An arginine on a strand of our target stands out, a charged residue in a site rich in leucines. The target is a DUF4440 domain-containing protein from Actinomycetes, and the binder is a nanobody.

Here is the target: MIPAPEPRIIREIEDHHAVLERWLGTVADPALLTEFIGAHTADFSLVTTDGHVVSGDQLADSLRGAGGAVPGLRVVITAVEVQIATAEVAIARFTETHHTETGTGSGVRVVTAVLIPAPAARNGLRWRSVHETLRTD

And here is the starting nanobody: QVQLVESGGGMVQPGGSLRLSCAASGFTFGIYGMSWVRRAPGKGPEWVSTIYRFSGITNYADSVKGRFTISRDNAKNTLYLQMNSLKPEDTALYYCAAELLLVDMTHWGQGTQVTVSS

Folding the sequences together gives this model.
């Protein structure tokens, strides 16, 4: 097995958030939600900025019906650092902010993500775990 | 236009009860996590309680746990806060807030005043 190259890991981080941006920010196309949810492993979990552990099924349920709920949403990913890349796992940290025509989200999210090689997946990777915190300045 | 309008505040004596309401319009109510936040005179905002969209899971600040109950009625697009055993330190302007799980965009109401004094 060969470790995922750093540009492919970065591409997946960008593509995943672009799909989320379009699902929430435009006229809801069910294919976008299917693509977003399908990018996760079956045992995916998310730790939210307020410390709750959310399963992949809970995440999917929270997004169902949310198509177009944040018109004009932009999700901006910066400062991507690939910390580990092996044949079995990739771990990255990045910064995430949210913007709309009416304002900018109040916080900066610092995110750690665990990605697993999956040859059939977009960019050959699936999301296993995400941990988000809000950076206070 | 997203709108959140709180009501049900008022004056009560210590040990009393109030039920706050937050009427939502201009968005699909059921996709939002909903919270109550309060602001006491001269203080910053204090989170009180949250009800999550996907599970109905509720969470409370330690200062209100066991006394306050958050709930929602999807048919009426309304969030509630039942406040029992009220104390003078519960005196505050109470706001409801709506937020999506993955997006740091919060909508706020204008608040309803709760005053607990003898």
């Amino acid at each position: 097995m060969i470790p995922a190259p750093e540009p492919r890991i970065i591409r997946e981080i960008e593509d995943h958030h672009a799909v989320l941006e379009r699902w929430l920010g435009t006229v809801a196309d069910p294919a976008l939600l299917t693509e977003f949810i399908g990018a996760h492993t079956a045992d995916f979990s998310l730790v939210t900025t307020d410390g709750h552990v959310v399963s992949g099924d809970q995440l999917a349920d929270s997004l169902r019906g949310a198509g177009g709920a944040v018109p004009g949403l932009r999700v901006v990913i910066t400062a991507v650092e690939v910390q580990i890349a092996t044949a079995e796992v990739a771990i990255a940290r990045f910064t995430e902010t949210h913007h709309t025509e009416t304002g900018t989200g109040s916080g900066v999210r610092v995110v750690t993500a665990v990605l697993i090689p999956a040859p059939a997946a977009r960019n050959g990777l699936r999301w296993r775990s995400v941990h988000e915190t809000l950076r206070t300045d | 236009q997203v709108q959140l309008v709180e009501s049900g505040g008022g004056m009560v004596q210590p040990g009393g009860s109030l039920r706050l309401s937050c009427a939502a319009s201009g968005f699909t109510f059921g996709i939002y996590g909903m919270s109550w936040v309060r602001r006491a005179p001269g203080k910053g905002p204090e989170w009180v309680s949250t009800i999550y969209r996907f599970s109905g899971i509720t969470n409370y600040a330690d200062s209100v746990k066991g006394r306050f109950t958050i709930s929602r009625d999807n048919a009426k697009n309304t969030l509630y806060l039942q406040m029992n055993s009220l104390k003078p330190e519960d005196t505050a302007l109470y706001y409801c807030a709506a937020e999506l799980l993955l997006v740091d965009m919060t909508h706020w109401g204008q608040g309803t005043q709760v005053t607990v004094s003898s």

Numbering runs sequentially along each chain, with no antibody scheme. Every structure and every change in binding here is computed, not measured.

At the start, the nanobody's CDR3 meets that arginine, Arg109, along with target His98 and several leucines. CDR2 lies by target Asp50 and Asp61, and CDR1 by target Gly65 and Ala66. We compare each mutant with the working design, the best so far.

## R53H and L102Y

Binder Arg53 forms a salt bridge with target Asp61, while binder Leu102 nestles among target Leu20, Phe36, Leu59 and Leu63. With R53H and L102Y, computed binding goes down. No reliable pose emerges, but tyrosine may be too bulky for that hydrophobic pocket.

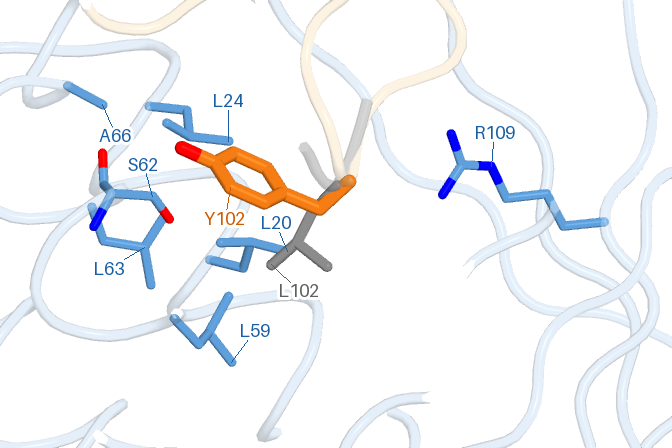
L102Y, with the old side chain gray, the new one orange, and target residues including Leu20, Leu59 and Leu63 blue. Here and below, any dashes link polar atoms that lie close in one sampled model; the text follows the consensus of the predictions, so the two can differ.

## R53E and F54H

Now we reverse the charge facing target Asp61 and replace binder Phe54, which rests on target Val54 and Gln58. Computed binding holds about level, so we keep neither mutation. Binder Glu53 hydrogen-bonds to target Ser62, and binder His54 to the backbone of target Asp61, perhaps offsetting the lost salt bridge.

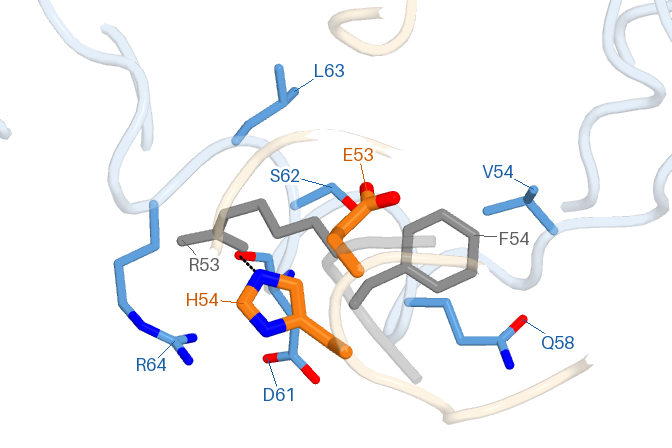
R53E and F54H beside target Val54, Gln58, Asp61 and Ser62.

## Y32W and R53Y

Binder Tyr32 only grazes target Ala69, and binder Arg53 pairs with target Asp61. Replacing both leaves computed binding about the same, and the working design stands. The tryptophan finds no lasting contact, and the new tyrosine just brushes target Thr48. That salt bridge looks dispensable.

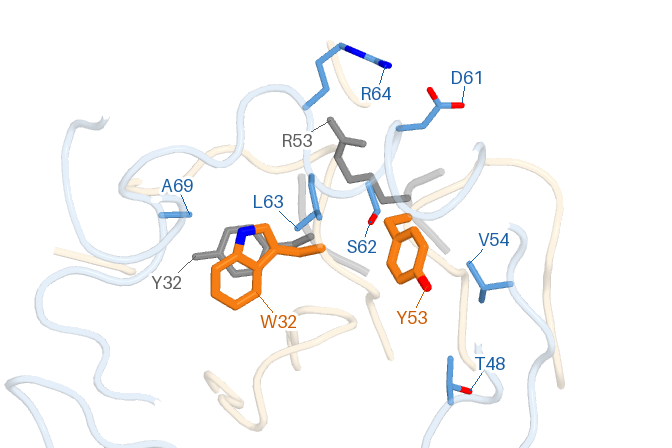
Y32W and R53Y with target Thr48, Asp61 and Ala69.

## R53D and D104Y

Alongside Arg53, we change binder Asp104, which hydrogen-bonds to the backbone of target Ser106 and Gly107. Down goes computed binding, and the pose is uncertain. Since other mutants tolerate losing the arginine, we might suspect a large ring crowding that target loop, though neither mutation is tested alone.

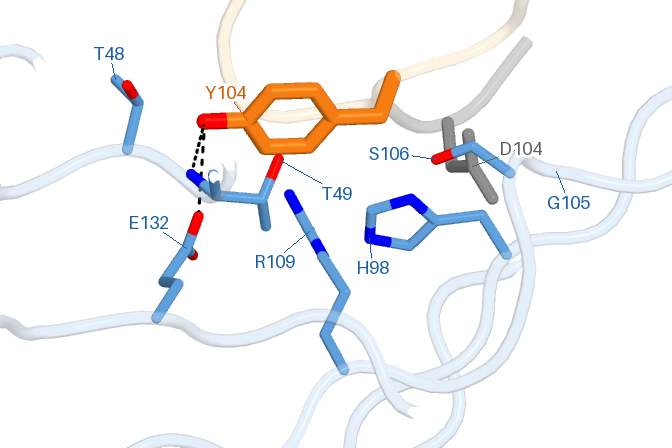
D104Y near target His98, Gly105, Ser106 and Arg109.

## F54N and L101H

Two hydrophobic binder residues turn polar: Phe54, against target Val54 and Gln58, and Leu101, against target Leu46. The result is lower computed binding. We have no trustworthy pose, but either mutation could cost nonpolar packing.

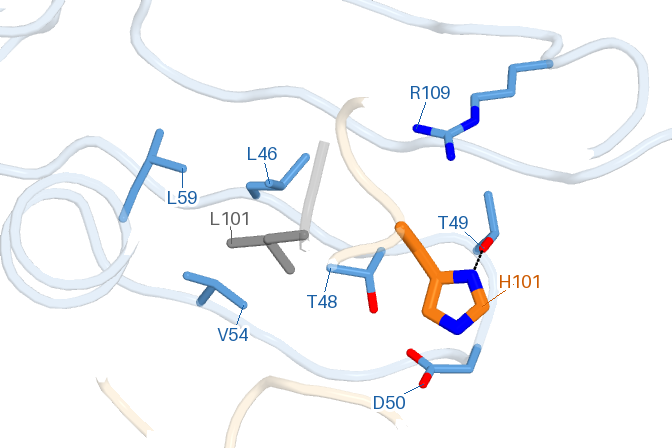
L101H among target Leu46, Thr48, Val54 and Leu59.

## F54Q and L100V

Here glutamine replaces the ring lying on target Val54 and Gln58, and valine shortens binder Leu100, which skims target Leu24 and Val70. Computed binding falls. The nanobody cannot be placed with confidence, so lost packing at either position is only a guess.

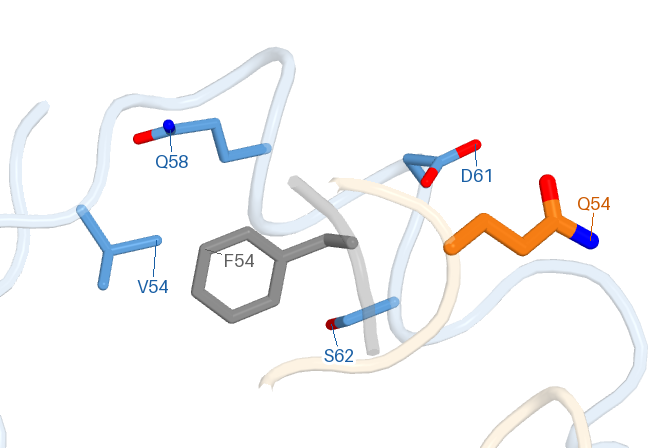
F54Q, laid onto the earlier design's pose, by target Val54 and Gln58.

## L102S and V103N

Binder Leu102 occupies the hydrophobic pocket, and its neighbour Val103 leans on target Leu73 and His98. When both become polar, computed binding goes down sharply. There is no dependable pose, but burying polar groups probably costs them their water without supplying new partners.

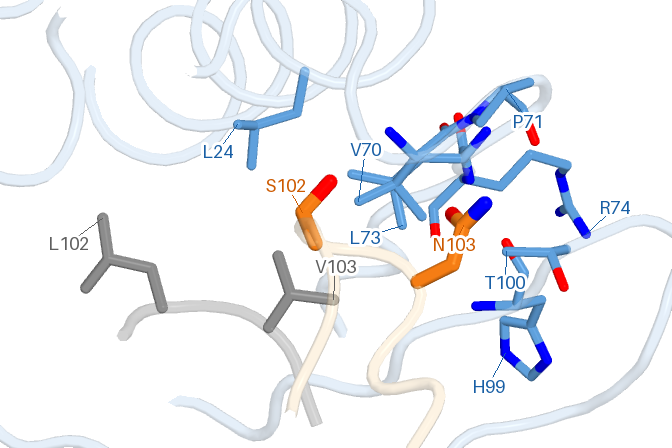
L102S and V103N, overlaid on the earlier pose, with target Leu24, Val70 and Leu73.

## L102E and D104N

This mutant puts a charge on binder position 102, in the pocket, and removes one from 104, beside target Gly105 to Gly107. We see a large drop in computed binding. With the pose unresolved, chemistry points to the glutamate, since a carboxylate is costly to bury among leucines.

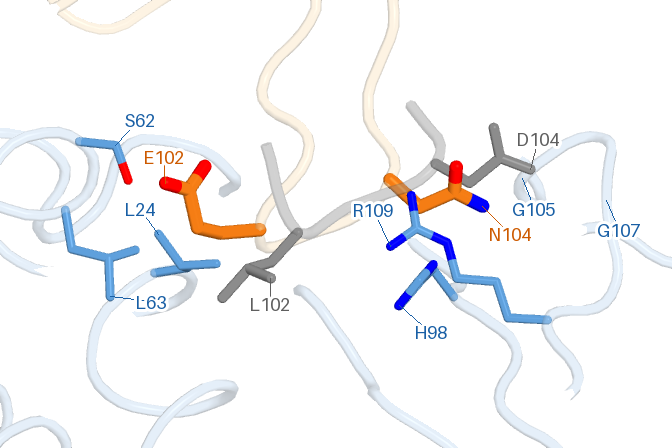
L102E and D104N on the earlier pose, near target Leu63, His98 and Arg109.

## L100Y and D104N

We pair the same D104N, at the target's Gly105 loop, with tyrosine for binder Leu100, which hardly reaches target Leu24 and Val70. Computed binding goes up, and this becomes the working design.

Binder Tyr100 lies against target Ala69 and Val70. Binder Asn104 keeps the loop hydrogen bonds, packs more broadly and adds a hydrogen bond to target Arg109. Elsewhere, binder Arg53 gains a salt bridge to target Asp50. The ring's reach and the amide's ability to both donate and accept hydrogen bonds may each help.

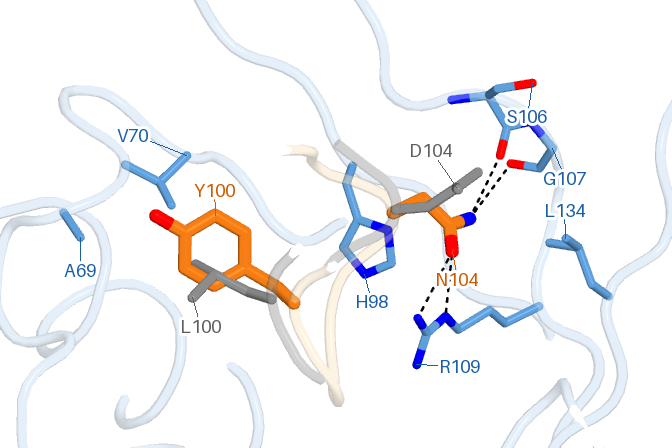
L100Y and D104N with target Ala69, Val70, His98 and Arg109.

## Y32T and L101H

Binder Tyr32 now hydrogen-bonds to the backbone of target Ser62, and binder Leu101 touches target Leu46, Thr48 and Leu59. Mutating both sends computed binding far down, with no credible pose. Both mutants carrying L101H lose ground, suggesting that this patch prefers a nonpolar partner.

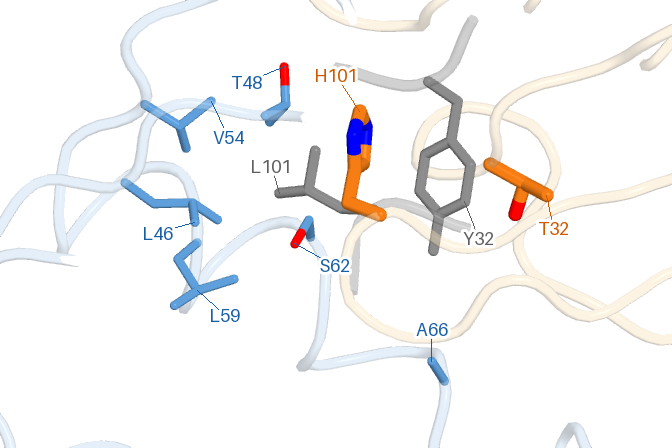
Y32T and L101H near target Leu46, Thr48, Leu59 and Ser62.

## G33K and S55T

Binder Gly33 has no stable target contact, and binder Ser55 only brushes target His52. With lysine and threonine there, computed binding rises, and we carry both forward. Threonine settles against target His52, plausibly through its extra methyl group. Lysine scarcely reaches target Asp50, though their opposite charges may contribute.

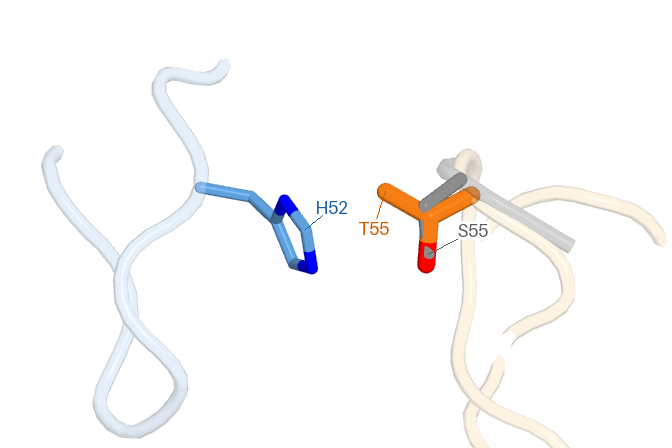
S55T beside target His52.

## T55S and N104D

Two binder residues revert: Thr55, against target His52, and Asn104, bonded to target Arg109 and the Gly105 loop. Computed binding goes down. The serine loses steady contact, and the aspartate forms a salt bridge with target Arg109 but gives up the loop hydrogen bonds. Apparently a charge pair does not make up for those losses.

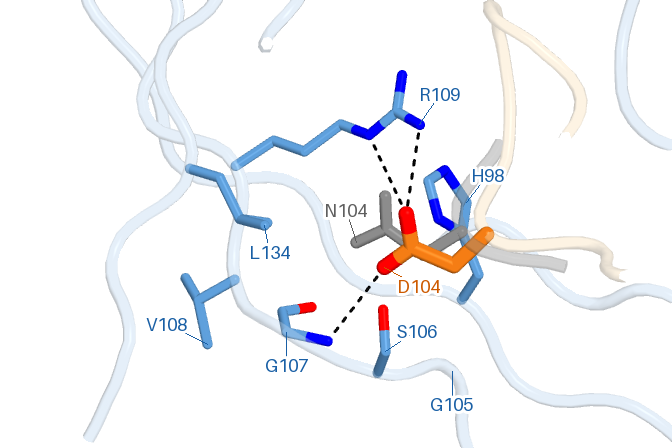
N104D with target Ser106, Gly107 and Arg109.

## Y52F and N104Q

We take the hydroxyl off binder Tyr52, which touches target Asp50, and lengthen binder Asn104 at the target loop. This lowers computed binding. Phenylalanine contacts target Asp50 and His52. Glutamine still bonds to target Arg109 but no longer to the backbone of Ser106 and Gly107, so its amide may reach too far.

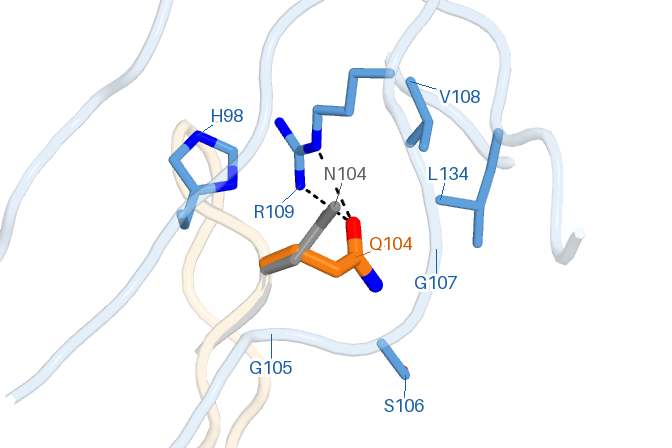
N104Q with target Ser106, Gly107, Arg109 and Leu134.

## I31M and L102T

Binder Ile31 sits against target Asp61 and Ser62, and binder Leu102 in its pocket. Computed binding hardly moves with these mutations, and we adopt neither. Methionine adds contact with target Gln58, while threonine keeps target Leu20 and Leu63 but loses Phe36 and Leu59. Its methyl group may preserve enough packing, or the methionine may compensate.

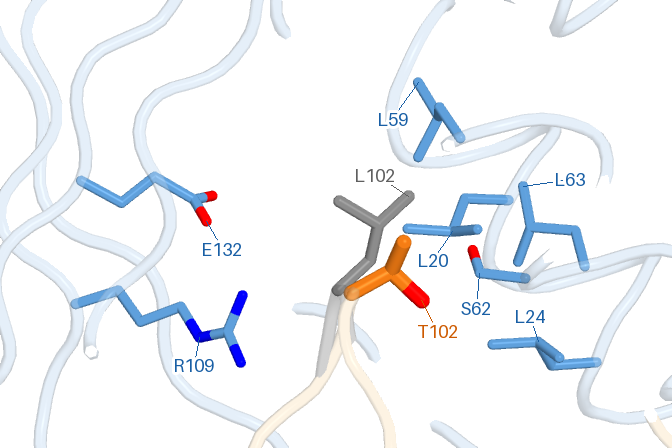
L102T among target Leu20, Leu59 and Leu63.

## V103H and N104W

Rings replace binder Val103, now on target Leu24 and His98, and binder Asn104, between target His98, Arg109 and the loop. Computed binding drops steeply. No pose is convincing, but crowding and lost hydrogen bonds are plausible causes.

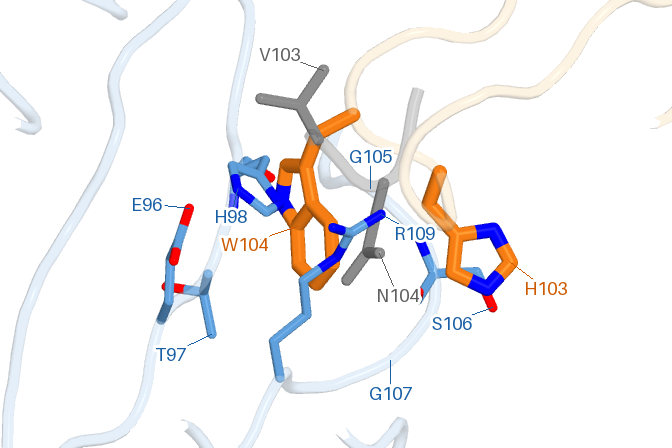
V103H and N104W, placed on the earlier pose, by target His98, Gly105 and Arg109.

## L102E and N104E

Now the binder's pocket leucine and loop-binding asparagine both become glutamate. The fall in computed binding is large. Lacking a reliable pose, we can only infer a buried charge at 102 and too much length at 104.

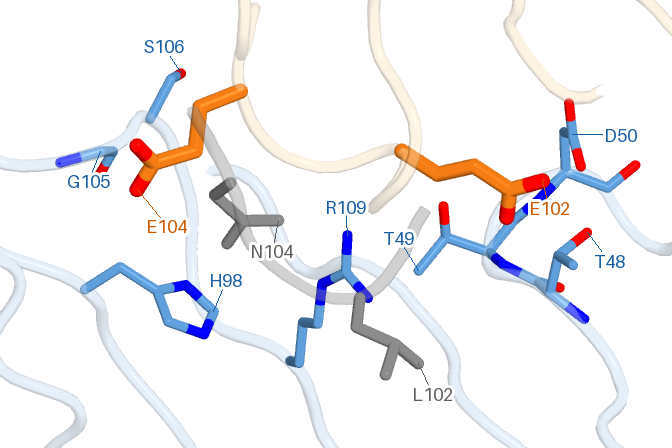
L102E and N104E on the earlier pose, with target Asp50, His98 and Arg109.

## R53Y and I57E

Binder Arg53 now pairs with target Asp50, while binder Ile57 makes no persistent contact. With tyrosine and glutamate in their places, computed binding goes up, and we keep both.

Binder Glu57 hydrogen-bonds to target His52, whereas binder Tyr53 has no steady partner. CDR1 contacts also shift: Ile31 leaves target Asp61 and Ser62, Phe29 meets target Gly65, Gly30 bonds to the backbone of target Ser62, and Tyr32 bonds to target Thr48. The gain may come from the glutamate, this rearrangement, or both.

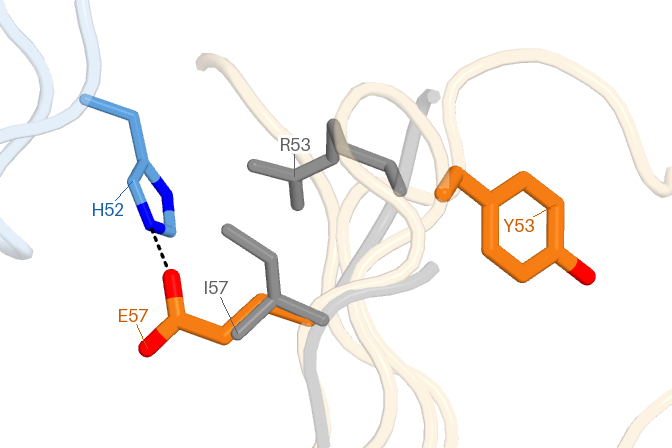
R53Y and I57E with target His52, the earlier binder laid onto the new pose.

## What this target wants

That last mutant is our best overall, carrying G33K, R53Y, S55T, I57E, L100Y and D104N. Its computed binding is far above the start, and its predicted interface is moderately confident.

Here is its sequence: QVQLVESGGGMVQPGGSLRLSCAASGFTFGIYKMSWVRRAPGKGPEWVSTIYYFTGETNYADSVKGRFTISRDNAKNTLYLQMNSLKPEDTALYYCAAEYLLVNMTHWGQGTQVTVSS

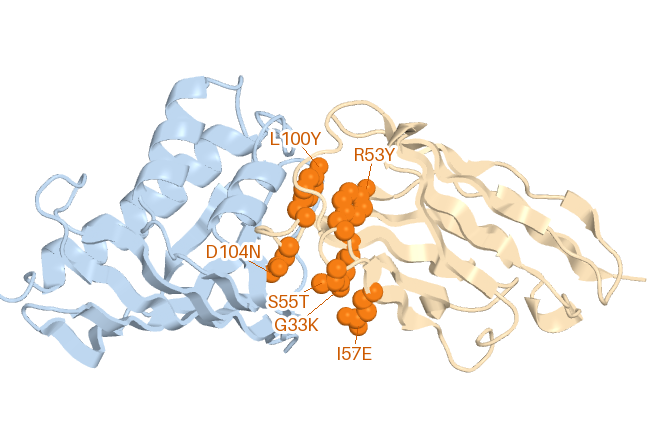
The whole final complex, with the target pale blue, the binder pale orange and side chains that differ from the start as orange spheres.

Because the mutations come in pairs, each single preference is an inference. The predictions favor an interface carried by CDR3: tyrosine at 100 against target Ala69 and Val70, leucine at 101 against target Leu46, and valine at 103 against target Leu73 and His98. Binder position 102 suits an uncharged side chain with nonpolar surface for target Leu20 and Leu63, such as leucine, with threonine tolerated alongside I31M. At 104 they favor asparagine, which bonds to both target Arg109 and the loop backbone.

Around that core, they favor a ring at binder position 54 and partners for target Asp50 and His52. In the final model, binder Lys33 forms a salt bridge with the aspartate, binder Glu57 bonds to the histidine, and binder Tyr32 bonds to both. Binder position 53 need not be arginine.

The predictions argue against histidine at binder position 101, against glutamate, serine or tyrosine at 102, against polar replacements at 103, and against anything larger than asparagine at 104.